An asparagine stood out at this site, a polar side chain amid the methionines and leucines of a largely helical surface. That surface belonged to the target, a chemotaxis phosphatase CheX-like domain-containing protein from Nitrospinota, and a 63-residue minibinder lay against it with two helices.

Target sequence: MQFLESEIQKYNKLVWSTLLGFDIEPESGTYNFSSEDTVTGSVQVTGKWNGVISLYLPSALVARITETMFSLNSGDSSPETKKDAIGELINMIGGNIKSMLPQPSSLSTPIFSMEGQSQQFPYTKRVTECKFVCNGNPFMLSLYEQTKDPNEK

Starting binder: MPELWRRKLQAFAEVLREQMKTFQRKTREAREAGAPPEVVQRFIETHESLGELLQDVLNKLAQ

Folding the sequences together gives this model.
Amino acid sequence: MQFLESEIQKYNKLVWSTLLGFDIEPESGTYNFSSEDTVTGSVQVTGKWNGVISLYLPSALVARITETMFSLNSGDSSPETKKDAIGELINMIGGNIKSMLPQPSSLSTPIFSMEGQSQQFPYTKRVTECKFVCNGNPFMLSLYEQTKDPNEK
Amino acid sequence: MPELWRRKLQAFAEVLREQMKTFQRKTREAREAGAPPEVVQRFIETHESLGELLQDVLNKLAQ
């Protein structure tokens, strides 16, 4: 369980540098993510392990990711294009993390919350929180493990 | 697909291949050290699941 955090940090750094050309570094600070400035991408894991992998990104970083991924000029991304970019990113990050979770397991398609929205993950507890910084922009990747079967009291 | 994104996916496939080699080595080292069978099995399963992700990336590149 705790060894997974270091593996996530290592491979998330590789995903970001390889797919985006961005250097990221782990960070251990405390910070609040405002829904007004945060885009969230998440995927559900189902199978031998059940839970959610969630990526929390500030709007400025999302715009930069999207512009880089699709070779756009600054300011030229739409919400739909941003969802496409974040979807590609969370699919690759999520697939890599899933590989290190108990198998067999499957990933859902991504679910997005744009600025001013939030996601809730009922019947889960956060078991991993990996904070990073990319060019002065803090972001976070979290794992939520499903708690007991909802039929159990 | 755009040529730049194709090159990024090709590079990512290489990252996945290297990650798979790492877990092959972890499996061999764990067996040699007499690690519990469940630890060895976890490394094997990780290697197999990375192979599935690699295949998905290669399928995208073939389109």
């Amino acid at each position: 369980m705790q060894f997974l955090e270091s593996e996530i940090q290592k491979y998330n750094k590789l995903v970001w540098s390889t797919l985006l050309g961005f250097d990221i570094e782990p960070e251990s600070g405390t910070y609040n993510f405002s829904s007004e400035d945060t885009v969230t991408g998440s995927v559900q894991v189902t199978g031998k392990w059940n839970g959610v992998i969630s990526l929390y990104l500030p709007s400025a970083l999302v715009a930069r990711i999207t512009e880089t991924m699709f070779s756009l000029n600054s300011g030229d991304s739409s919400p739909e294009t941003k969802k496409d970019a974040i979807g590609e990113l969370i699919n690759m990050i999520g697939g890599n993390i899933k590989s290190m979770l108990p198998q067999p397991s499957s990933l859902s398609t991504p679910i997005f919350s744009m600025e001013g929205q939030s996601q809730q993950f009922p019947y889960t507890k956060r078991v991993t929180e990996c904070k990073f910084v990319c060019n002065g922009n803090p972001f976070m990747l979290s794992l939520y493990e499903q708690t007991k079967d909802p039929n159990e009291k | 697909m755009p040529e730049l994104w194709r090159r990024k996916l090709q590079a990512f496939a290489e990252v996945l291949r290297e990650q798979m080699k790492t877990f092959q080595r972890k499996t061999r080292e764990a067996r040699e050290a007499g690690a519990p069978p469940e630890v060895v099995q976890r490394f094997i399963e990780t290697h197999e699941s990375l192979g599935e992700l690699l295949q998905d990336v290669l399928n995208k590149l073939a389109q």

All structures and outcomes here were computed rather than measured, with each mutation's effect inferred from how well the modelled interface held up. Each step was compared with the parent sequence, the best design up to that point.

## Step 1: positions 12 and 53

Two mutations came together, F to V at position 12 and L to K at position 53. The binder's F12 had rested on the target's V15, T18, L19 and M92, and its L53 on the target's G95 and N96. The variant was predicted to bind far less avidly than the parent sequence and could not be placed reliably. Lost ring packing or an awkward new charge could have been responsible, and the step did not separate them.

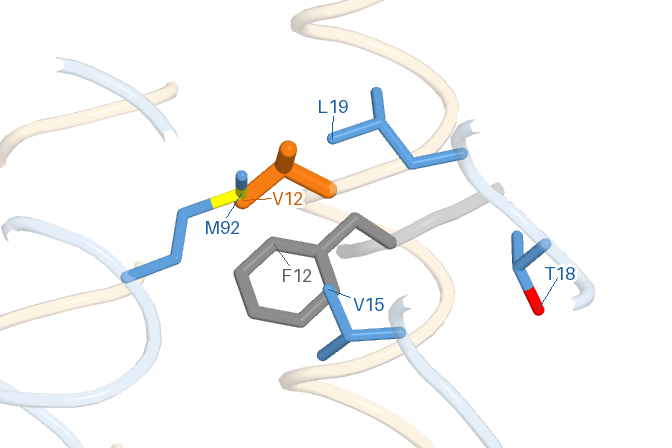
F to V at position 12 near the target's V15, T18, L19 and M92, with the old side chain gray, the new one orange and target residues blue. Throughout, dashed lines are the polar contacts of just the one model drawn; a bond that most other predictions lack is treated as absent in the text.

## Step 2: position 8

The mutation K to E at position 8 replaced a lysine that lay against the target's L19. Its predicted effect on binding was strongly detrimental, and the pose became uncertain. Glutamate is shorter and oppositely charged, and probably suited this end of a target helix poorly, since exposed carbonyls there tend to favor positive groups.

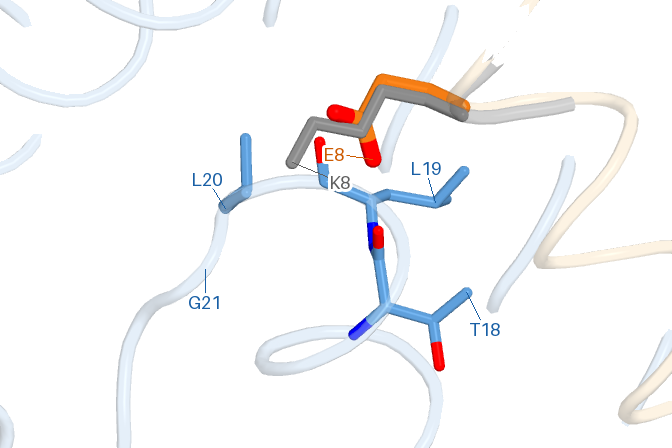
K to E at position 8, overlaid on the earlier pose, with the target's T18, L19, L20 and G21.

## Step 3: position 49

The binder's S49 hydrogen-bonded to the target's K98 and touched its S99 and Q103. With S to N at position 49, the design was predicted to underperform the parent sequence by a wide margin. No dependable pose emerged. Asparagine can also form hydrogen bonds, so its extra bulk was a plausible problem.

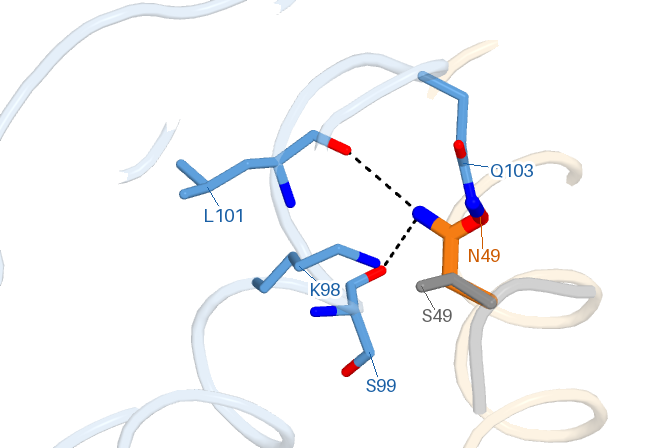
S to N at position 49, with the target's K98, S99, L101 and Q103.

## Step 4: position 23

Next came F to K at position 23, where the ring had leaned on the target's M100. The result was likely on par with the parent sequence, which was retained. The lysine found no lasting partner on the target, suggesting that the ring's contact had contributed little.

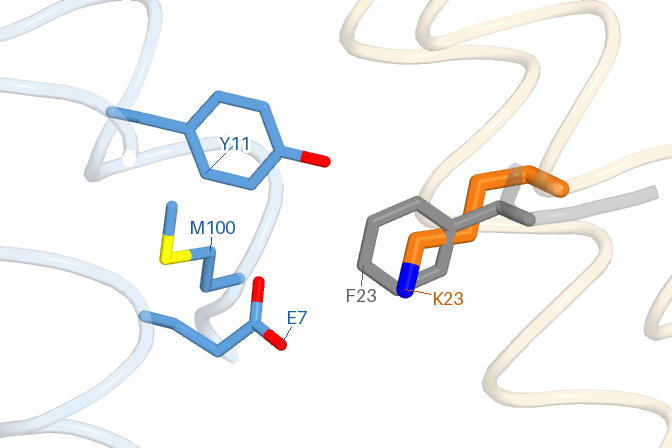
F to K at position 23, with the target's E7, Y11 and M100.

## Step 5: position 16

The mutation L to F at position 16 altered a residue that only grazed the target's N96. This binder was expected to bind much less avidly than the parent sequence, and its placement was unreliable. So slight a contact did not explain the loss, though leucine may have fitted its surroundings in a way the ring could not.

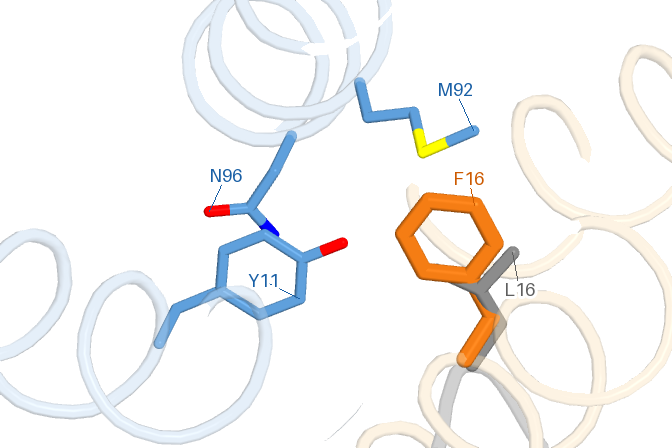
L to F at position 16, with the target's Y11, M92 and N96.

## Step 6: position 50

The binder's L50 sat against the target's S99. The computed effect of L to Y at position 50 was severely detrimental, leaving no trustworthy pose. A long, rigid phenol may have had too little room where the helices met.

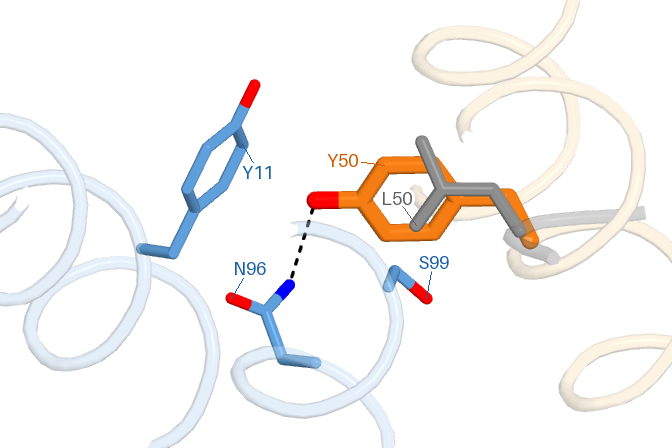
L to Y at position 50, with the target's Y11, N96 and S99.

## Step 7: position 5

With W to L at position 5, the binder gave up an indole that covered the target's L19 and M69. It underperformed the parent sequence in the prediction, and its position on the target was unclear. Leucine is hydrophobic too, but probably lacked the reach and flat face of an aromatic ring.

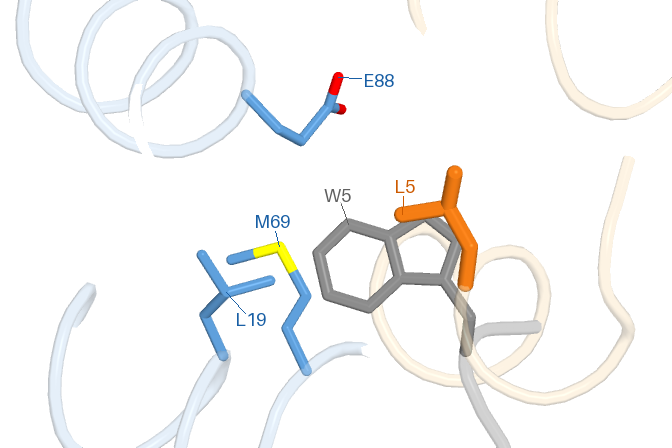
W to L at position 5, with the target's L19, M69 and E88.

## Step 8: position 12

The mutation A for the ring, F to A at position 12, removed the side chain that lay among the target's V15, T18, L19 and M92. This was likely a poorer binder than the parent sequence, and it had no well-defined pose. Tested alone, the mutation suggested that this mostly nonpolar patch needed a large residue to fill it.

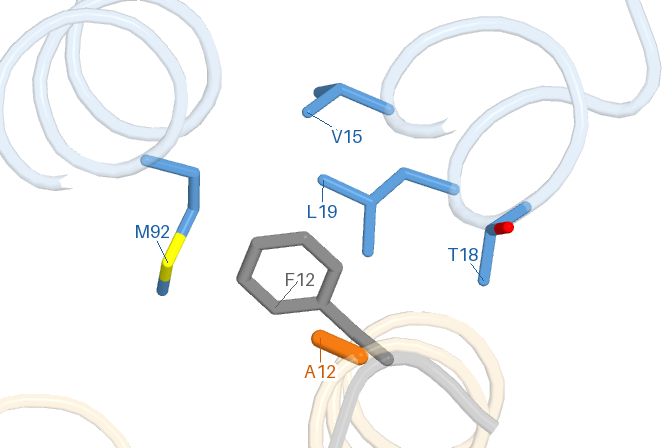
F to A at position 12, overlaid on the earlier pose, with the target's V15, T18, L19 and M92.

## Step 9: position 46

The binder's T46 hydrogen-bonded to the backbone of the target's S99 and nestled against S99 and M100. With T to K at position 46, it was predicted to bind far less avidly than the parent sequence. The model gave no firm placement. A long, charged chain probably could not stand in for a short hydroxyl held close to the backbone.

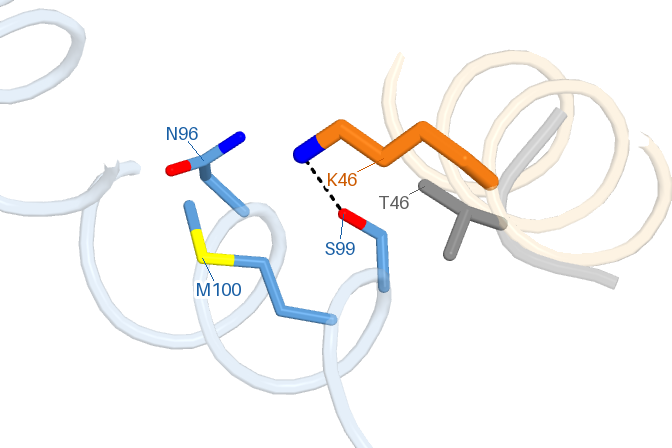
T to K at position 46, with the target's N96, S99 and M100.

## Step 10: positions 8 and 23

This step paired K to R at position 8 with F to Y at position 23, whose old side chains touched the target's L19 and M100 respectively. The predicted effect on binding was favorable, and the double mutant became the parent sequence. R8 lay along the target's L19 and L20 and hydrogen-bonded to the L20 backbone, while Y23 traded the M100 contact for a hydrogen bond to the target's E7. The binder's S49 also gained a bond to the target's S99. The added polar links may explain the gain, but neither mutation could be credited alone.

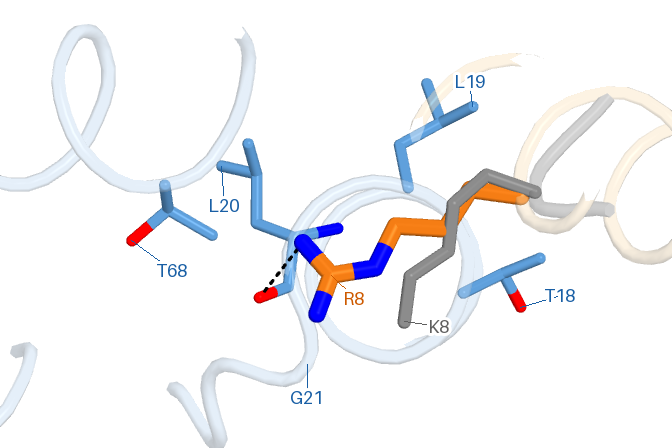
K to R at position 8, with the target's T18, L19, L20, G21 and T68.

## Step 11: position 8

The mutation R to I at position 8 took away the arginine that touched the target's L19 and L20 and bonded to the L20 backbone. The variant was computed to fall far short of the parent sequence and could not be posed with confidence. Together with the glutamate result, this suggested a need for a long, positive hydrogen-bond donor, despite the neighboring leucines.

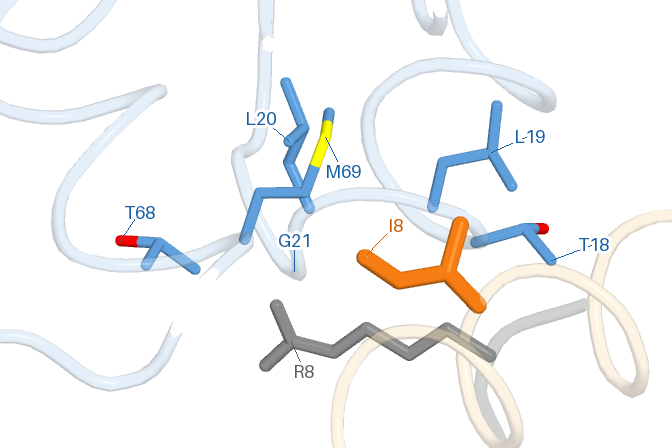
R to I at position 8, overlaid on the earlier pose, with the target's T18, L19, L20, G21 and T68.

## Step 12: position 53

The binder's L53 lay over the target's G95 and N96. Changing L to N at position 53 gave a likely better binder, which became the parent sequence. N53 hydrogen-bonded to the target's G95 backbone and S99, although a contact between the binder's P2 and the target's F70 disappeared. Glycine leaves the backbone exposed, and a compact amide probably used polar groups that leucine could only cover.

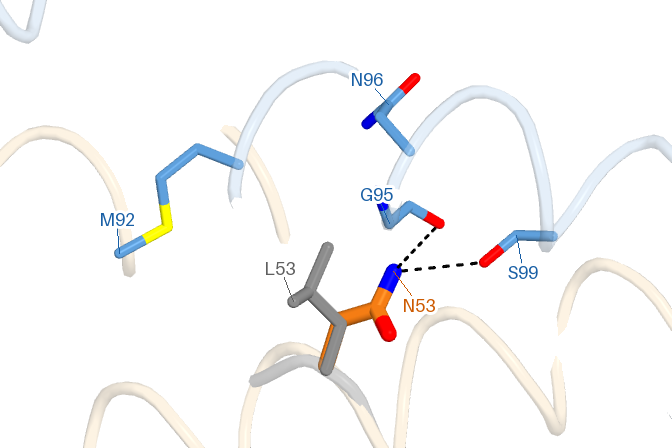
L to N at position 53, with the target's M92, G95, N96 and S99.

## Step 13: positions 11 and 16

The mutations A to R at position 11 and L to G at position 16 changed residues that merely brushed the target's T18 and N96 respectively. The binder was expected to bind much less avidly than the parent sequence. R11 still only skimmed T18, and G16 held no stable contact. The binder's N53 settled against the target's G95, but its V15 left the target's L14 and its Y23 lost the bond to the target's E7. Glycine may have loosened the first helix, though arginine could share the blame.

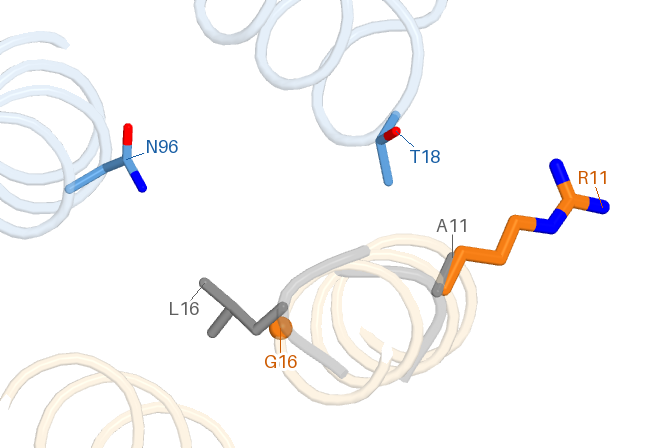
A to R at position 11 and L to G at position 16, with the target's T18 and N96.

## Step 14: position 19

The binder's Q19 rested on the target's Y11 and hydrogen-bonded to its N96. The predicted effect of Q to E at position 19 was detrimental. E19 stayed on Y11 and bonded to it instead of N96. Elsewhere, the binder's Y23 lost its bond to the target's E7 and its R42 let go of the target's M100 and P102, while its P2 and N53 picked up contacts with the target's F70 and G95. A carboxylate cannot donate hydrogen bonds as an amide can, which may have unsettled this network.

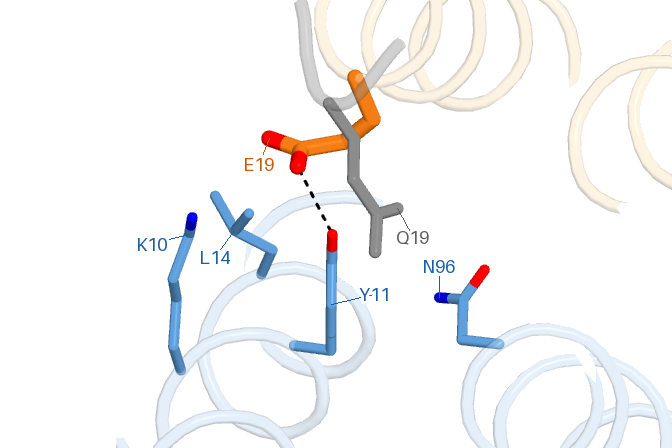
Q to E at position 19, with the target's K10, Y11, L14 and N96.

## Step 15: positions 52 and 60

This step combined E to M at position 52 with K to F at position 60. The binder's E52 hardly reached the target's K98, whereas its K60 formed a salt bridge with the target's E88 and lay against M92. The variant was predicted to underperform the parent sequence badly. Neither new side chain held on to the target. The lost salt bridge was a plausible cause, but it was not tested separately.

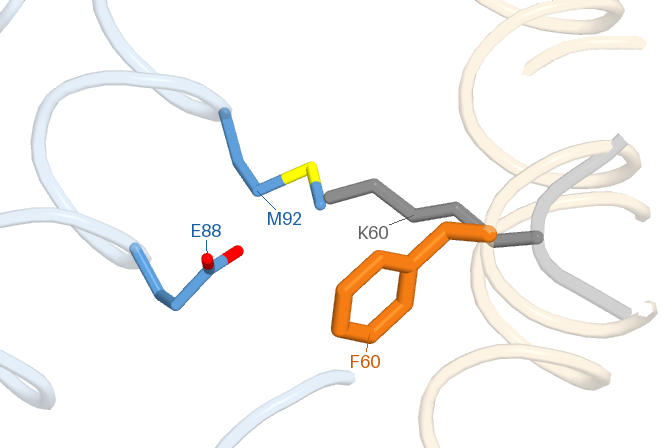
K to F at position 60, with the target's E88 and M92.

## Step 16: position 49

The mutation S to W at position 49 replaced a serine that now bonded to the target's K98 and S99 and touched its Q103. This was likely a far poorer binder than the parent sequence, with no reliable pose. As with asparagine, the simplest inference was that the space suited only a small residue.

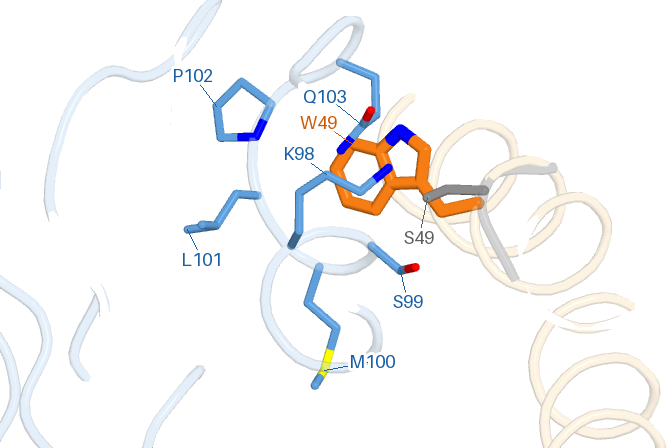
S to W at position 49, overlaid on the earlier pose, with the target's K98, S99, M100 and Q103.

## Step 17: position 46

With T to I at position 46, the binder gave up the threonine that touched the target's S99 and M100 and bonded to the S99 backbone. It was predicted to bind far less avidly than the parent sequence. I46 kept only the M100 contact, and the binder's R42 came away from the target's P102. Isoleucine shares threonine's branching, so this result and the lysine one both pointed to the value of a compact hydroxyl.

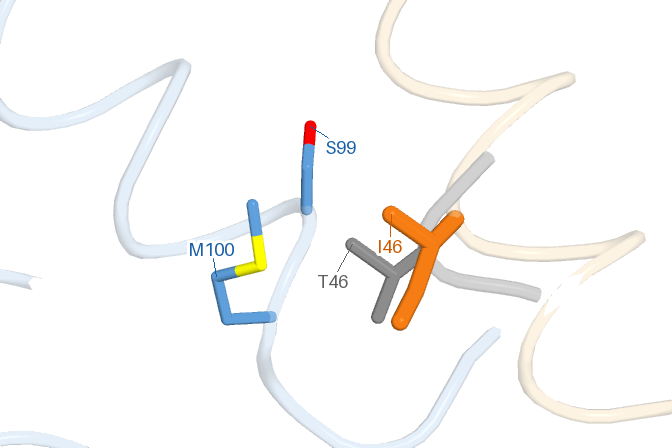
T to I at position 46, with the target's S99 and M100.

## Step 18: position 12

The mutation F to Y at position 12 added a hydroxyl to the ring seated on the target's V15, T18, L19 and M92. Its computed effect on binding was favorable, and the variant became the parent sequence. Y12 kept all that packing and added a hydrogen bond to the target's N96. Unlike the smaller substitutes, tyrosine apparently filled the patch while also satisfying the polar residue at its edge.

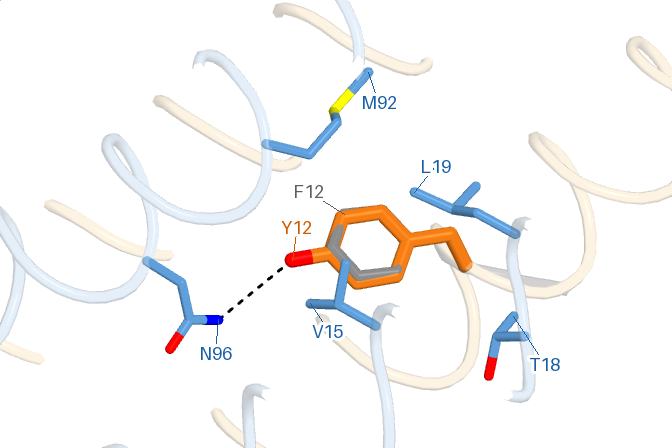
F to Y at position 12, with the target's V15, T18, L19, M92 and N96.

## Step 19: position 5

The binder's W5 still covered the target's L19 and M69. With W to Y at position 5, the design was predicted to match the parent sequence, and the mutation was not carried forward. Y5 kept both contacts and hydrogen-bonded to the target's E88 without evident benefit. Set beside the leucine result, this suggested that an aromatic face mattered most here.

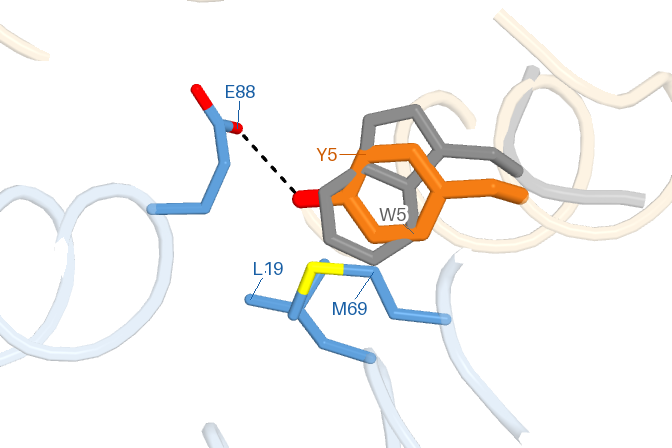
W to Y at position 5, with the target's L19, M69 and E88.

## The final design and its target

The best design came from step 18 and carried K to R at position 8, F to Y at positions 12 and 23, and L to N at position 53. It had a confidently modelled interface and was predicted to bind far better than the starting binder.

Final binder: MPELWRRRLQAYAEVLREQMKTYQRKTREAREAGAPPEVVQRFIETHESLGENLQDVLNKLAQ

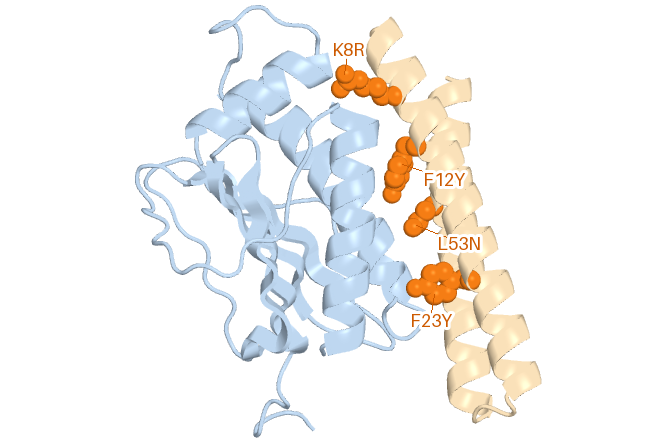
The whole final complex, with the target pale blue, the binder pale orange and the side chains that differ from the start as orange spheres.

On the binder's first helix, the predictions favored aromatic cover for the target's L19, M69 and M92: tryptophan or tyrosine at position 5, and tyrosine at 12, where it also reached the target's N96. They favored a long, positive side chain at 8 near the target's L20 backbone, leucine at 16 and a neutral amide at 19. Position 23 appeared more tolerant.

On the second helix, they favored compact polar residues facing the target's G95 to M100, namely threonine at 46, serine at 49 and asparagine at 53. Leucine was preferred to tyrosine at 50, and lysine at 60 seemed worth keeping opposite the target's E88, on less direct evidence. The predictions argued against losing the rings at 5 and 12, placing acids at 8 or 19, putting isoleucine at 8 or 46, and adding bulk at 16, 46, 49 or 50.